# Minibinder recognition of a YbjN domain-containing protein

The target was a bacterial YbjN domain-containing protein.

Target sequence: MMKIKYIGLGLVLALNFTSVAADPPANASSVQAHLEFEGYDISMNSSRMKATHSTELNFFIKKYRGGMLVTSFFGGNDYSKSNRNGFLKAINQLNAKAAAGRYYIDSDGDLAIEAFYPGTYDKKSFANFLETFELERTHLTEMGDEITNYLD

Starting minibinder: GMDEDVRLQNRAYIALLRWKLFATAGRLTPEQREEDAVIVGAYLEFRAARGSPRFALSPLEEEYLRAFEAAVRDPSPESEAAVERALLRLAEEL

Predicted structure:
Amino acid sequence: MMKIKYIGLGLVLALNFTSVAADPPANASSVQAHLEFEGYDISMNSSRMKATHSTELNFFIKKYRGGMLVTSFFGGNDYSKSNRNGFLKAINQLNAKAAAGRYYIDSDGDLAIEAFYPGTYDKKSFANFLETFELERTHLTEMGDEITNYLD
Amino acid sequence: GMDEDVRLQNRAYIALLRWKLFATAGRLTPEQREEDAVIVGAYLEFRAARGSPRFALSPLEEEYLRAFEAAVRDPSPESEAAVERALLRLAEEL
């Protein structure tokens, strides 16, 4: 039996126009143009630039210490909330695999993948940074059920 | 945290990952299999509704969405099996 509903389409449309950021990332227009050329849809969400893509890891960018802090999230499920110690052990294993970013549990209980781009926008450096950031998602596949048991 | 559209997209990624890793191993319950099918279907319906070339569906994604929508209109063991076959093919591309 299929639990088929067209859930969320209406809600998603409402979210597209939520707010204007107070402090955009450094070189925000250049960063936005770069990302749009790479196929991302860009919007400002509160104080962050939101980047969404059909196939690549979505993320948020905010100004941080003269550079940019780039963060993506995966939802923690009810099992992760009931089994926090196990979730943290899995996250430690992810961090042991990580090259460009770090994993942690945010204040909402979600898995965050986060990396810092130092300095102002540079086309080659930013492209390389995004490529290595995307690779952090592949560690979820390598971990298998040791991490997917905790994620929605 | 996450915006709702980002949550939907990321839930679909995790659903596909569960299918890639566990569906052929018999490690998903019937309820989990159905929930993942709905998550992926809802996300692809969202992408199709945007109408943007940037979010255009691939041939495998289009095949899945056709099977999913057909199963929504006319639920049967046959239409549900078609959804599961299409979902496996999509997950294998992950």
């Amino acid at each position: 039996m299929m639990k088929i509903k067209y859930i969320g389409l209406g809600l998603v449309l409402a979210l597209n126009f939520t707010s204007v950021a107070a402090d955009p990332p450094a070189n925000a227009s250049s960063v936005q143009a770069h990302l749009e050329f790479e196929g991302y849809d860009i919007s400002m969400n509160s104080s962050r630039m939101k980047a969404t893509h059909s196939t690549e890891l979505n993320f948020f960018i905010k100004k941080y210490r003269g550079g940019m802090l780039v963060t993506s999230f995966f939802g923690g499920n009810d099992y992760s909330k009931s089994n926090r110690n196990g979730f943290l052990k899995a996250i430690n294993q992810l961090n042991a695999k990580a090259a460009a970013g770090r994993y942690y549990i945010d204040s909402d209980g979600d898995l965050a993948i986060e990396a810092f781009y130092p300095g102002t926008y540079d086309k080659k450096s930013f492209a390389n940074f995004l490529e290595t950031f995307e690779l952090e998602r592949t560690h979820l596949t390598e971990m298998g059920d040791e991490i997917t048991n905790y994620l929605d | 945290g996450m915006d709702e559209d980002v949550r939907l997209q990321n839930r679909a990624y995790i659903a596909l990952l569960r299918w890639k890793l566990f569906a052929t191993a018999g490690r998903l319950t019937p309820e989990q299999r159905e929930e993942d099918a709905v998550i992926v279907g809802a996300y692809l319906e969202f992408r199709a509704a945007r109408g943007s070339p940037r979010f255009a569906l691939s041939p495998l994604e289009e095949e899945y969405l056709r099977a999913f929508e057909a199963a929504v209109r006319d639920p049967s063991p046959e239409s549900e099996a078609a959804v599961e076959r299409a979902l496996l093919r999509l997950a294998e591309e992950l």

All structures and binding effects described here were predicted by computation, and none was measured.

## The binder's N-terminal region and outlying positions

The first candidate, p.Pro75Gly, ranked far lower than the starting design, which served as the baseline until a candidate outranked it. Binder Pro75 lay in a loop and had no lasting contact with the target, yet the glycine version could not be placed reliably. Glycine makes a backbone more flexible, but the contacts offered no explanation for the loss.

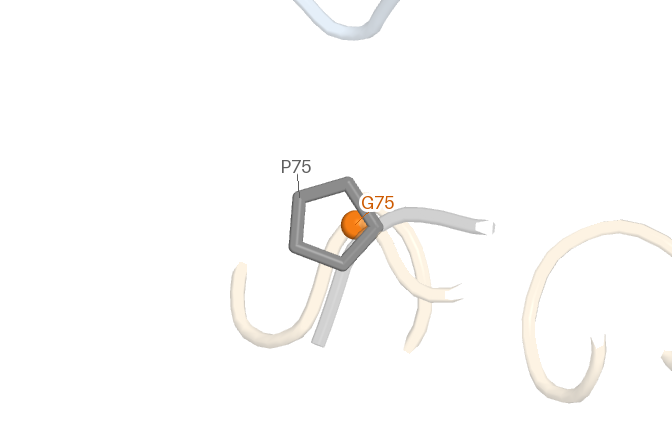
The p.Pro75Gly variant laid onto the baseline pose, with no target residue near enough to draw; close-ups show the old side chain in gray, the new in orange and target residues in blue. Each close-up shows one of several predicted models, with close polar atoms joined by dashes; a bond that most other predictions lack is treated as absent in the text.

With p.Met2Phe, predicted affinity fell. Binder Met2, in the N-terminal loop, had rested against target Phe73, whereas the candidate's position on the target was uncertain. A flexible methionine may have adapted to this aromatic surface more easily than a rigid ring.

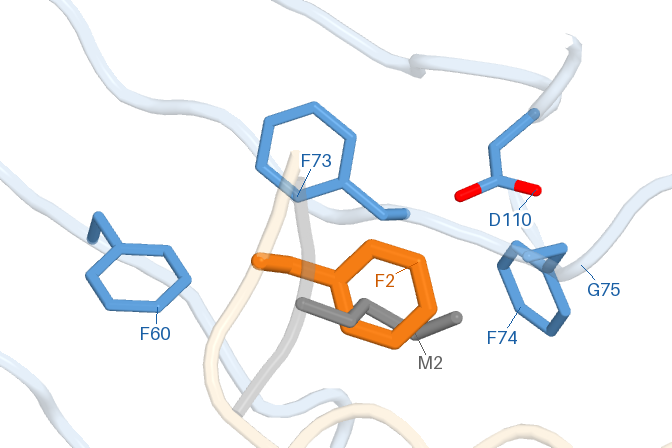
The p.Met2Phe edit with target Phe60, Phe73, Phe74 and Asp110.

Predicted binding was sharply reduced by p.Arg11Gln. Arg11, in the binder's first helix, had lain against target Asp152, and no dependable binding mode emerged with glutamine. Although the original contact was packing rather than a salt bridge, a long, positive side chain plausibly suited this acidic neighbor.

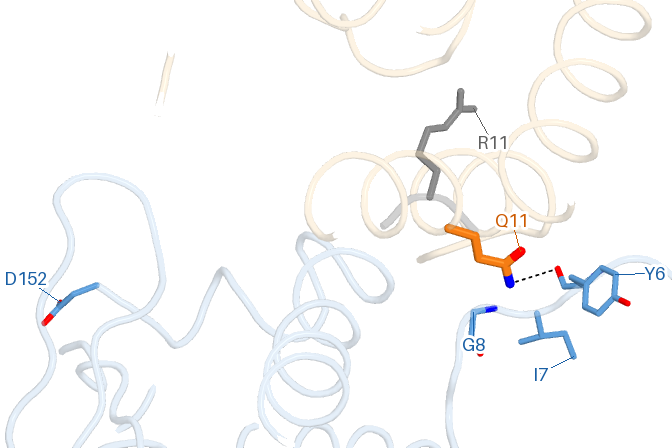
The p.Arg11Gln edit with target Tyr6, Ile7, Gly8 and Asp152.

The edit p.Glu69Leu was expected to hurt considerably. Glu69 belonged to the binder's third helix and did not consistently touch the target. Exchanging its charge for a hydrophobic group left the complex poorly defined, for reasons the contacts did not reveal.

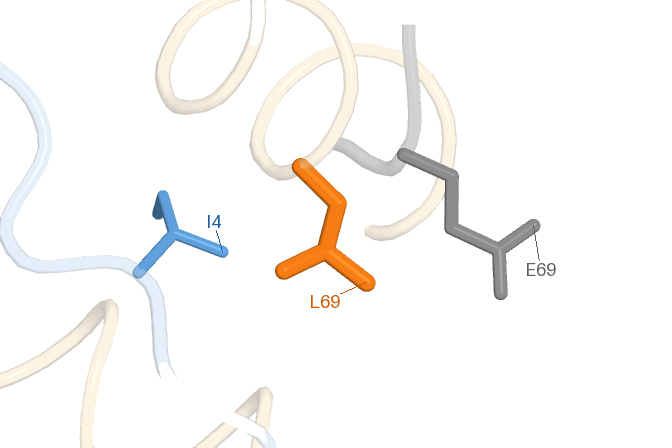
The p.Glu69Leu variant laid onto the baseline pose, near target Ile4.

A candidate carrying p.Asp5Arg was expected to be a much weaker binder. Asp5, early in the binder's first helix, had formed a salt bridge with target Lys50. The arginine version found no convincing placement, probably because charge reversal replaced an attraction with a repulsion.

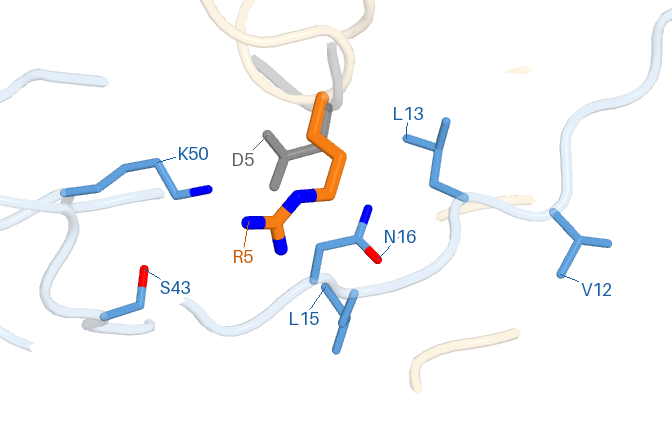
The p.Asp5Arg edit with target Leu13, Leu15, Ser43 and Lys50.

Predicted affinity also dropped steeply with p.Ile14Arg. From the binder's first helix, Ile14 had nestled against target Phe74, Leu151 and Asp152; with arginine, the docking became unreliable. Despite the nearby acid, this site appeared to favor a compact hydrophobic group, which can cover phenylalanine and leucine without burying a charge. The starting design remained the baseline.

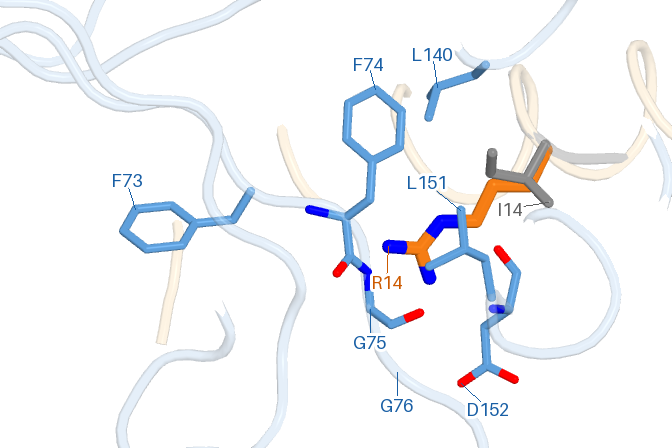
The p.Ile14Arg variant laid onto the baseline pose, among target Phe74, Leu140, Leu151 and Asp152.

## The second helix and the rim of the interface

Predicted binding was improved by p.Val38Ile. Val38, in the binder's second helix, had made no sustained contact, whereas isoleucine reached Tyr6 in the target's N-terminal segment. The extra carbon probably closed a small gap while preserving the branched, hydrophobic character of the position. This candidate became the baseline.

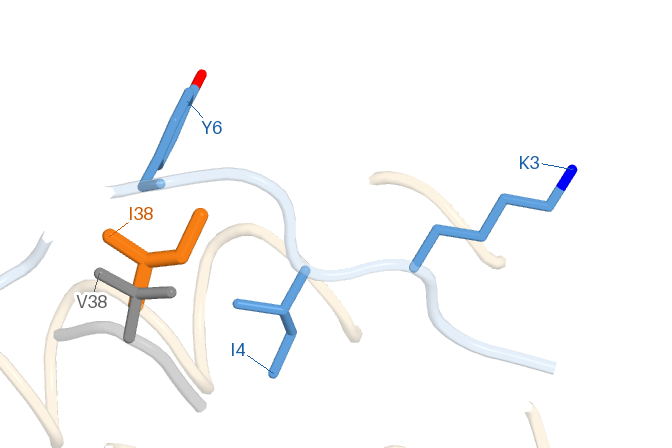
The p.Val38Ile edit with target Lys3, Ile4 and Tyr6.

The next candidate, p.Asp3Met, ranked lower. In the binder's N-terminal loop, Asp3 had paired with the charge of target Lys50 and leaned on Phe60. Methionine kept Phe60 and added Phe73, but gave up the salt bridge, and the binder shifted.

Binder Asn10 gained a hydrogen bond to target Ser72 and packing against Phe73. Meanwhile, binder Met2 left target Phe73, binder Tyr13 left target Phe74, and binder Arg54 lost its hydrogen bond to the backbone of target Glu36. The new contacts apparently did not repay these losses, and Asp3 was retained.

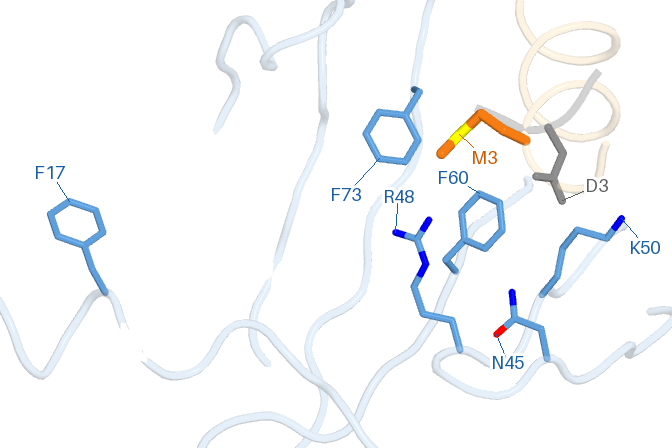
The p.Asp3Met edit with target Arg48, Lys50, Phe60 and Phe73.

The edit p.Leu21Thr was expected to hurt. Leu21, late in the binder's first helix, had only grazed target Thr141 and Gly144, while threonine settled against Gly144. That closer contact did not account for the decline. Threonine is more polar and less suited to helices than leucine, so the cost may have arisen within the binder.

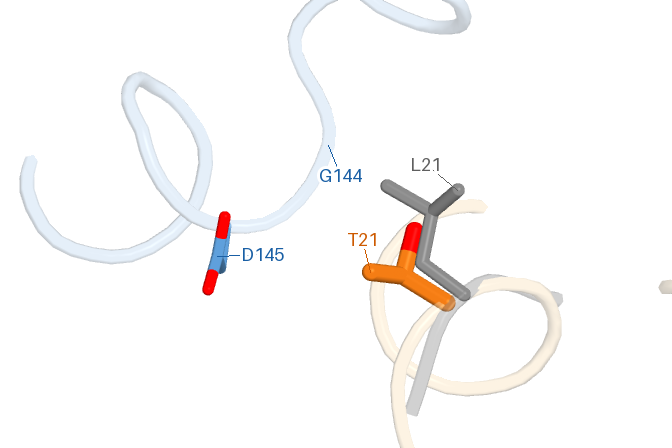
The p.Leu21Thr edit, with the old binder laid onto the new pose, beside target Gly144 and Asp145.

With p.Arg54Tyr, predicted affinity fell a long way. From a binder loop, Arg54 had hydrogen-bonded to the backbone of target Glu36 and Tyr40 and lain against Gly39. The tyrosine candidate had no well-supported binding mode. Arginine's flexible side chain offers several donors to backbone carbonyls, an arrangement that a single hydroxyl on a stiff ring probably could not reproduce.

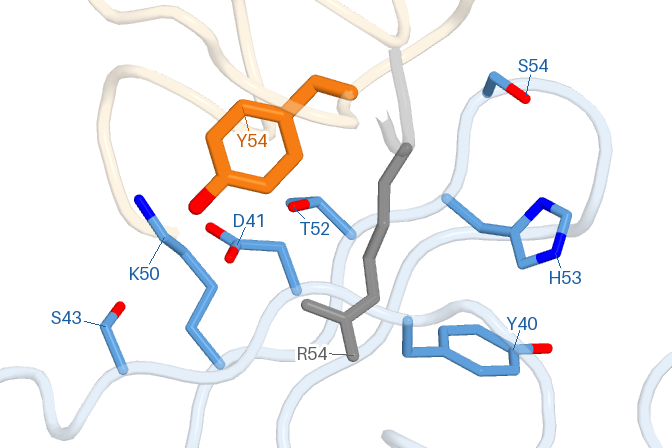
The p.Arg54Tyr variant laid onto the baseline pose, near target Tyr40, Asp41, Thr52 and His53.

By comparison with the same baseline, p.Phe46Leu ranked far higher. Both the old and new side chains, on the binder's second helix, merely brushed target Leu13, so the contacts left the gain unexplained. The smaller leucine may have fitted better within the binder or beside the target. It joined Ile38 in the new baseline.

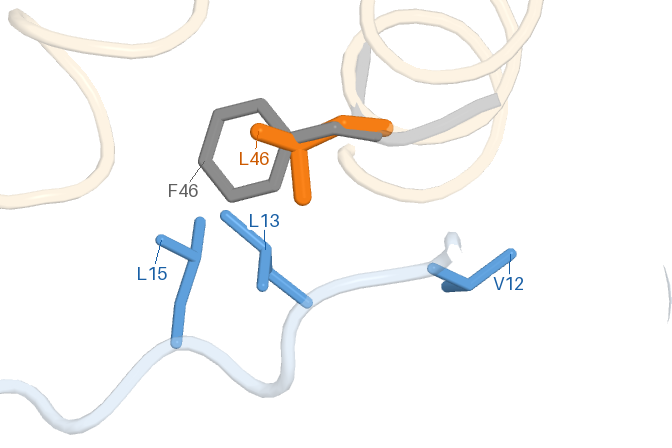
The p.Phe46Leu edit with target Val12, Leu13 and Leu15.

## The end of the first helix and the binder's loops

On this baseline, p.Leu21Thr was expected to give a much weaker binder. Leucine had lightly touched target Thr141 and Gly144, and threonine only skimmed Gly144. Elsewhere, binder Tyr13 gained a hydrogen bond to target Thr141, and binder Arg47 met target Ser54. However, binder Gly1 and Asn10 lost hydrogen bonds to target Arg48 and Asn58, respectively, and binder Met2 parted from target Asp110.

Threonine thus fared worse in both backgrounds, whether or not it packed against Gly144. This suggested that leucine mattered more for supporting the helix than for direct contact.

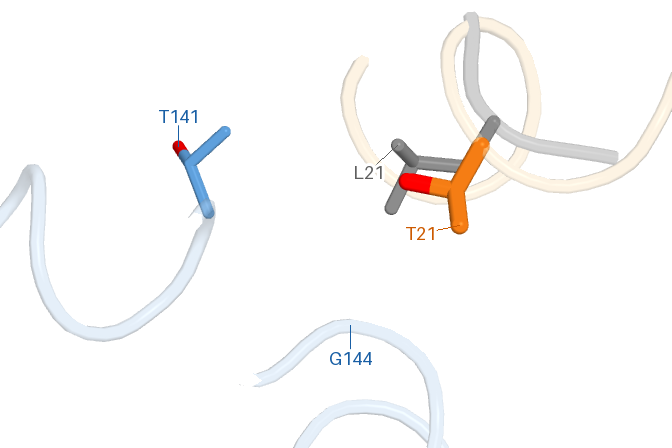
The p.Leu21Thr edit with target Thr141 and Gly144.

Predicted binding was essentially unchanged when p.Pro75Gly was applied to the current baseline. Neither residue in this binder loop engaged the target steadily, although binder Asp5 gained contact with target Phe17. The large penalty seen in the starting design therefore seemed to depend on the background rather than on a strict need for proline. The edit was not carried forward.

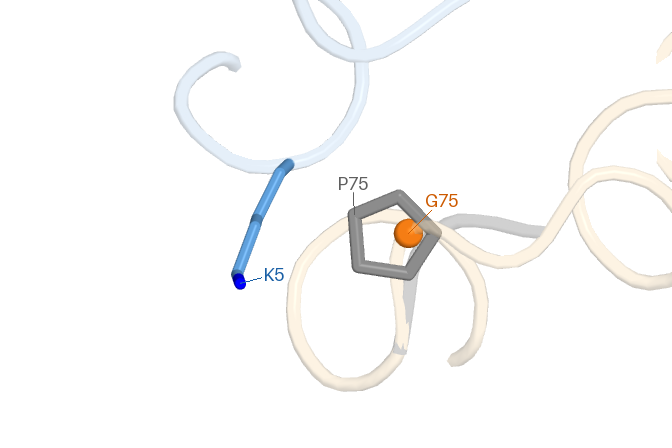
The p.Pro75Gly edit near target Lys5.

The candidate with p.Phe55Met ranked far below the baseline. Phe55, in a binder loop, had spread across target Asp41, Thr52, His53 and Ser54, and the methionine version could not be positioned with confidence. Hydrophobicity alone appeared insufficient, perhaps because this largely polar patch needed the broad, flat face of a ring.

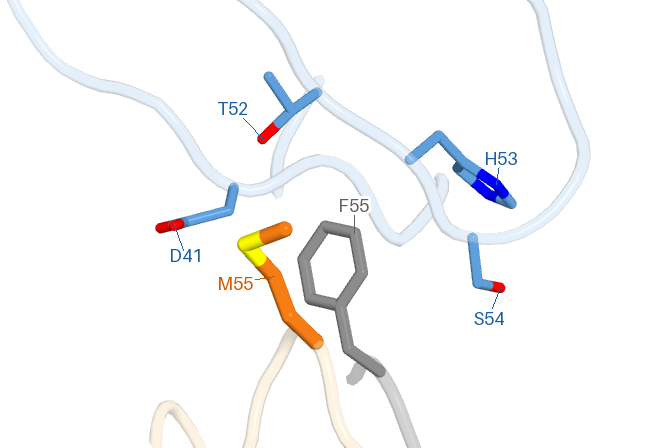
The p.Phe55Met edit with target Asp41, Thr52, His53 and Ser54.

Predicted binding was greatly reduced by p.Arg27Glu. In the loop after the binder's first helix, Arg27 had formed a salt bridge with target Asp145. Glutamate held no stable contact, and new packing between binder Gln9 and target Asn58 did not compensate. The likely cause was the loss of a complementary charge, compounded by bringing two acids near each other.

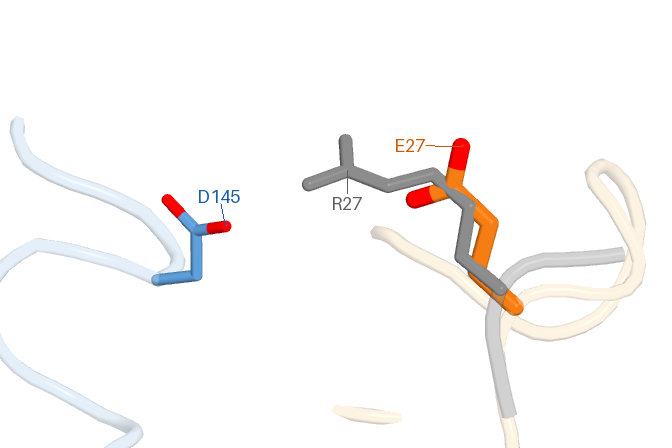
The p.Arg27Glu edit with target Asp145.

## The target's N-terminal segment and C-terminal aspartate

Predicted affinity rose with p.Ala42Leu. Ala42, one turn beyond Ile38 on the binder's second helix, had made no persistent contact, while leucine reached target Leu11. The longer side chain presumably buried more nonpolar surface against the target's hydrophobic N-terminal segment. The baseline now carried Ile38, Leu42 and Leu46.

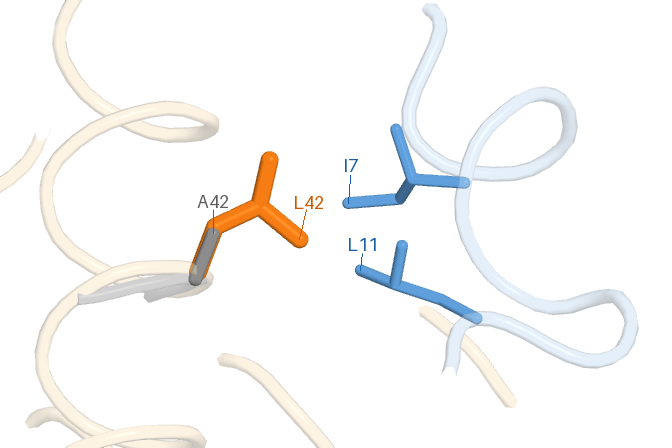
The p.Ala42Leu edit with target Ile7 and Leu11.

The edit p.Arg11Glu was expected to hurt severely. Binder Arg11 had still lain against target Asp152, and the glutamate candidate lacked a credible placement. Charge repulsion may have contributed, but neutral glutamine had also fared badly here. Losing arginine's reach or positive charge was the explanation that fitted both edits.

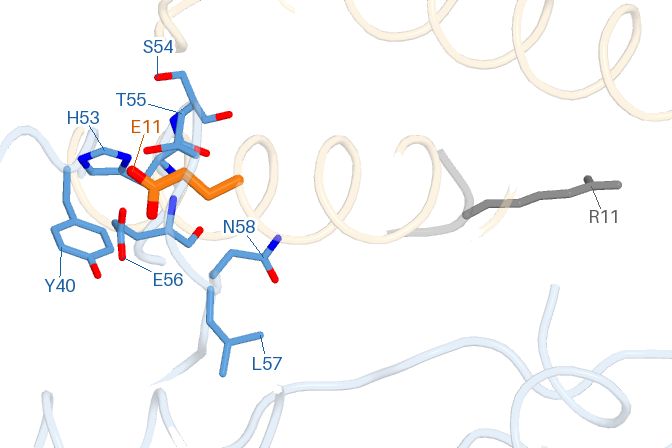
The p.Arg11Glu variant laid onto the baseline pose, with target Tyr40, His53, Ser54 and Asn58.

With p.Glu34Asp, predicted binding stayed about the same. Glu34, on the binder's second helix, had packed against target Met2, whereas the shorter aspartate made only glancing contact with target Met1, Met2 and Lys3. Close packing at this position apparently contributed little, and the baseline kept its glutamate.

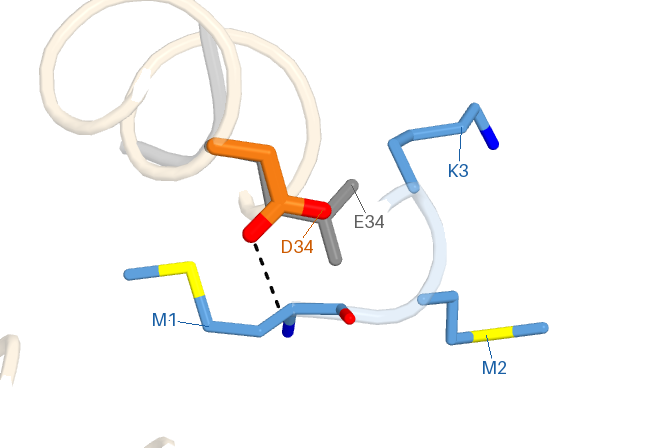
The p.Glu34Asp edit with target Met1, Met2 and Lys3.

## The assembled interface

The best design overall carried p.Val38Ile/p.Ala42Leu/p.Phe46Leu, all on the binder's second helix. It ranked far higher than the starting design, and its interface was predicted with confidence.

Final sequence: GMDEDVRLQNRAYIALLRWKLFATAGRLTPEQREEDAIIVGLYLELRAARGSPRFALSPLEEEYLRAFEAAVRDPSPESEAAVERALLRLAEEL

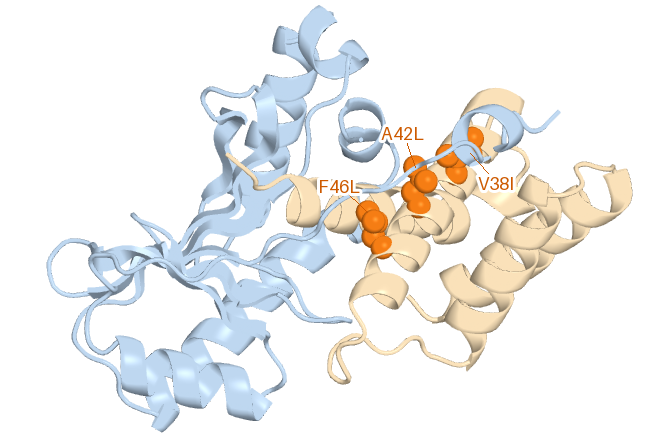
The whole final complex, with the target in pale blue, the binder in pale orange and the side chains that differ from the start as orange spheres.

The predictions favored aliphatic side chains facing the target's N-terminal segment. Binder Ile38, which in the final model lay against target Ile7, and Leu42, against target Leu11, each outranked a smaller residue. At binder position 46, leucine was preferred to phenylalanine, so added bulk was not a general rule.

Elsewhere, the predictions favored keeping the original chemistry. Nonpolar contact called for binder Met2 against target Phe73, a hydrophobic Ile14 against target Phe74 and Leu151, and an aromatic Phe55 over target Asp41 and Thr52 to Ser54. Binder Asp3 and Asp5 supplied acids for target Lys50, while arginines at binder positions 11, 27 and 54 served target Asp152, Asp145 and the backbone of Glu36 and Tyr40, respectively. Binder Gln9 and Asn10 also hydrogen-bonded to target Asn58, although neither was varied.

The changes to avoid, according to the predictions, were reversing or removing those charges, putting a charge at binder position 14, and exchanging ring and chain at positions 2 and 55. Threonine at 21 and leucine at 69 were also disfavored, although those positions had little or no direct contact with the target.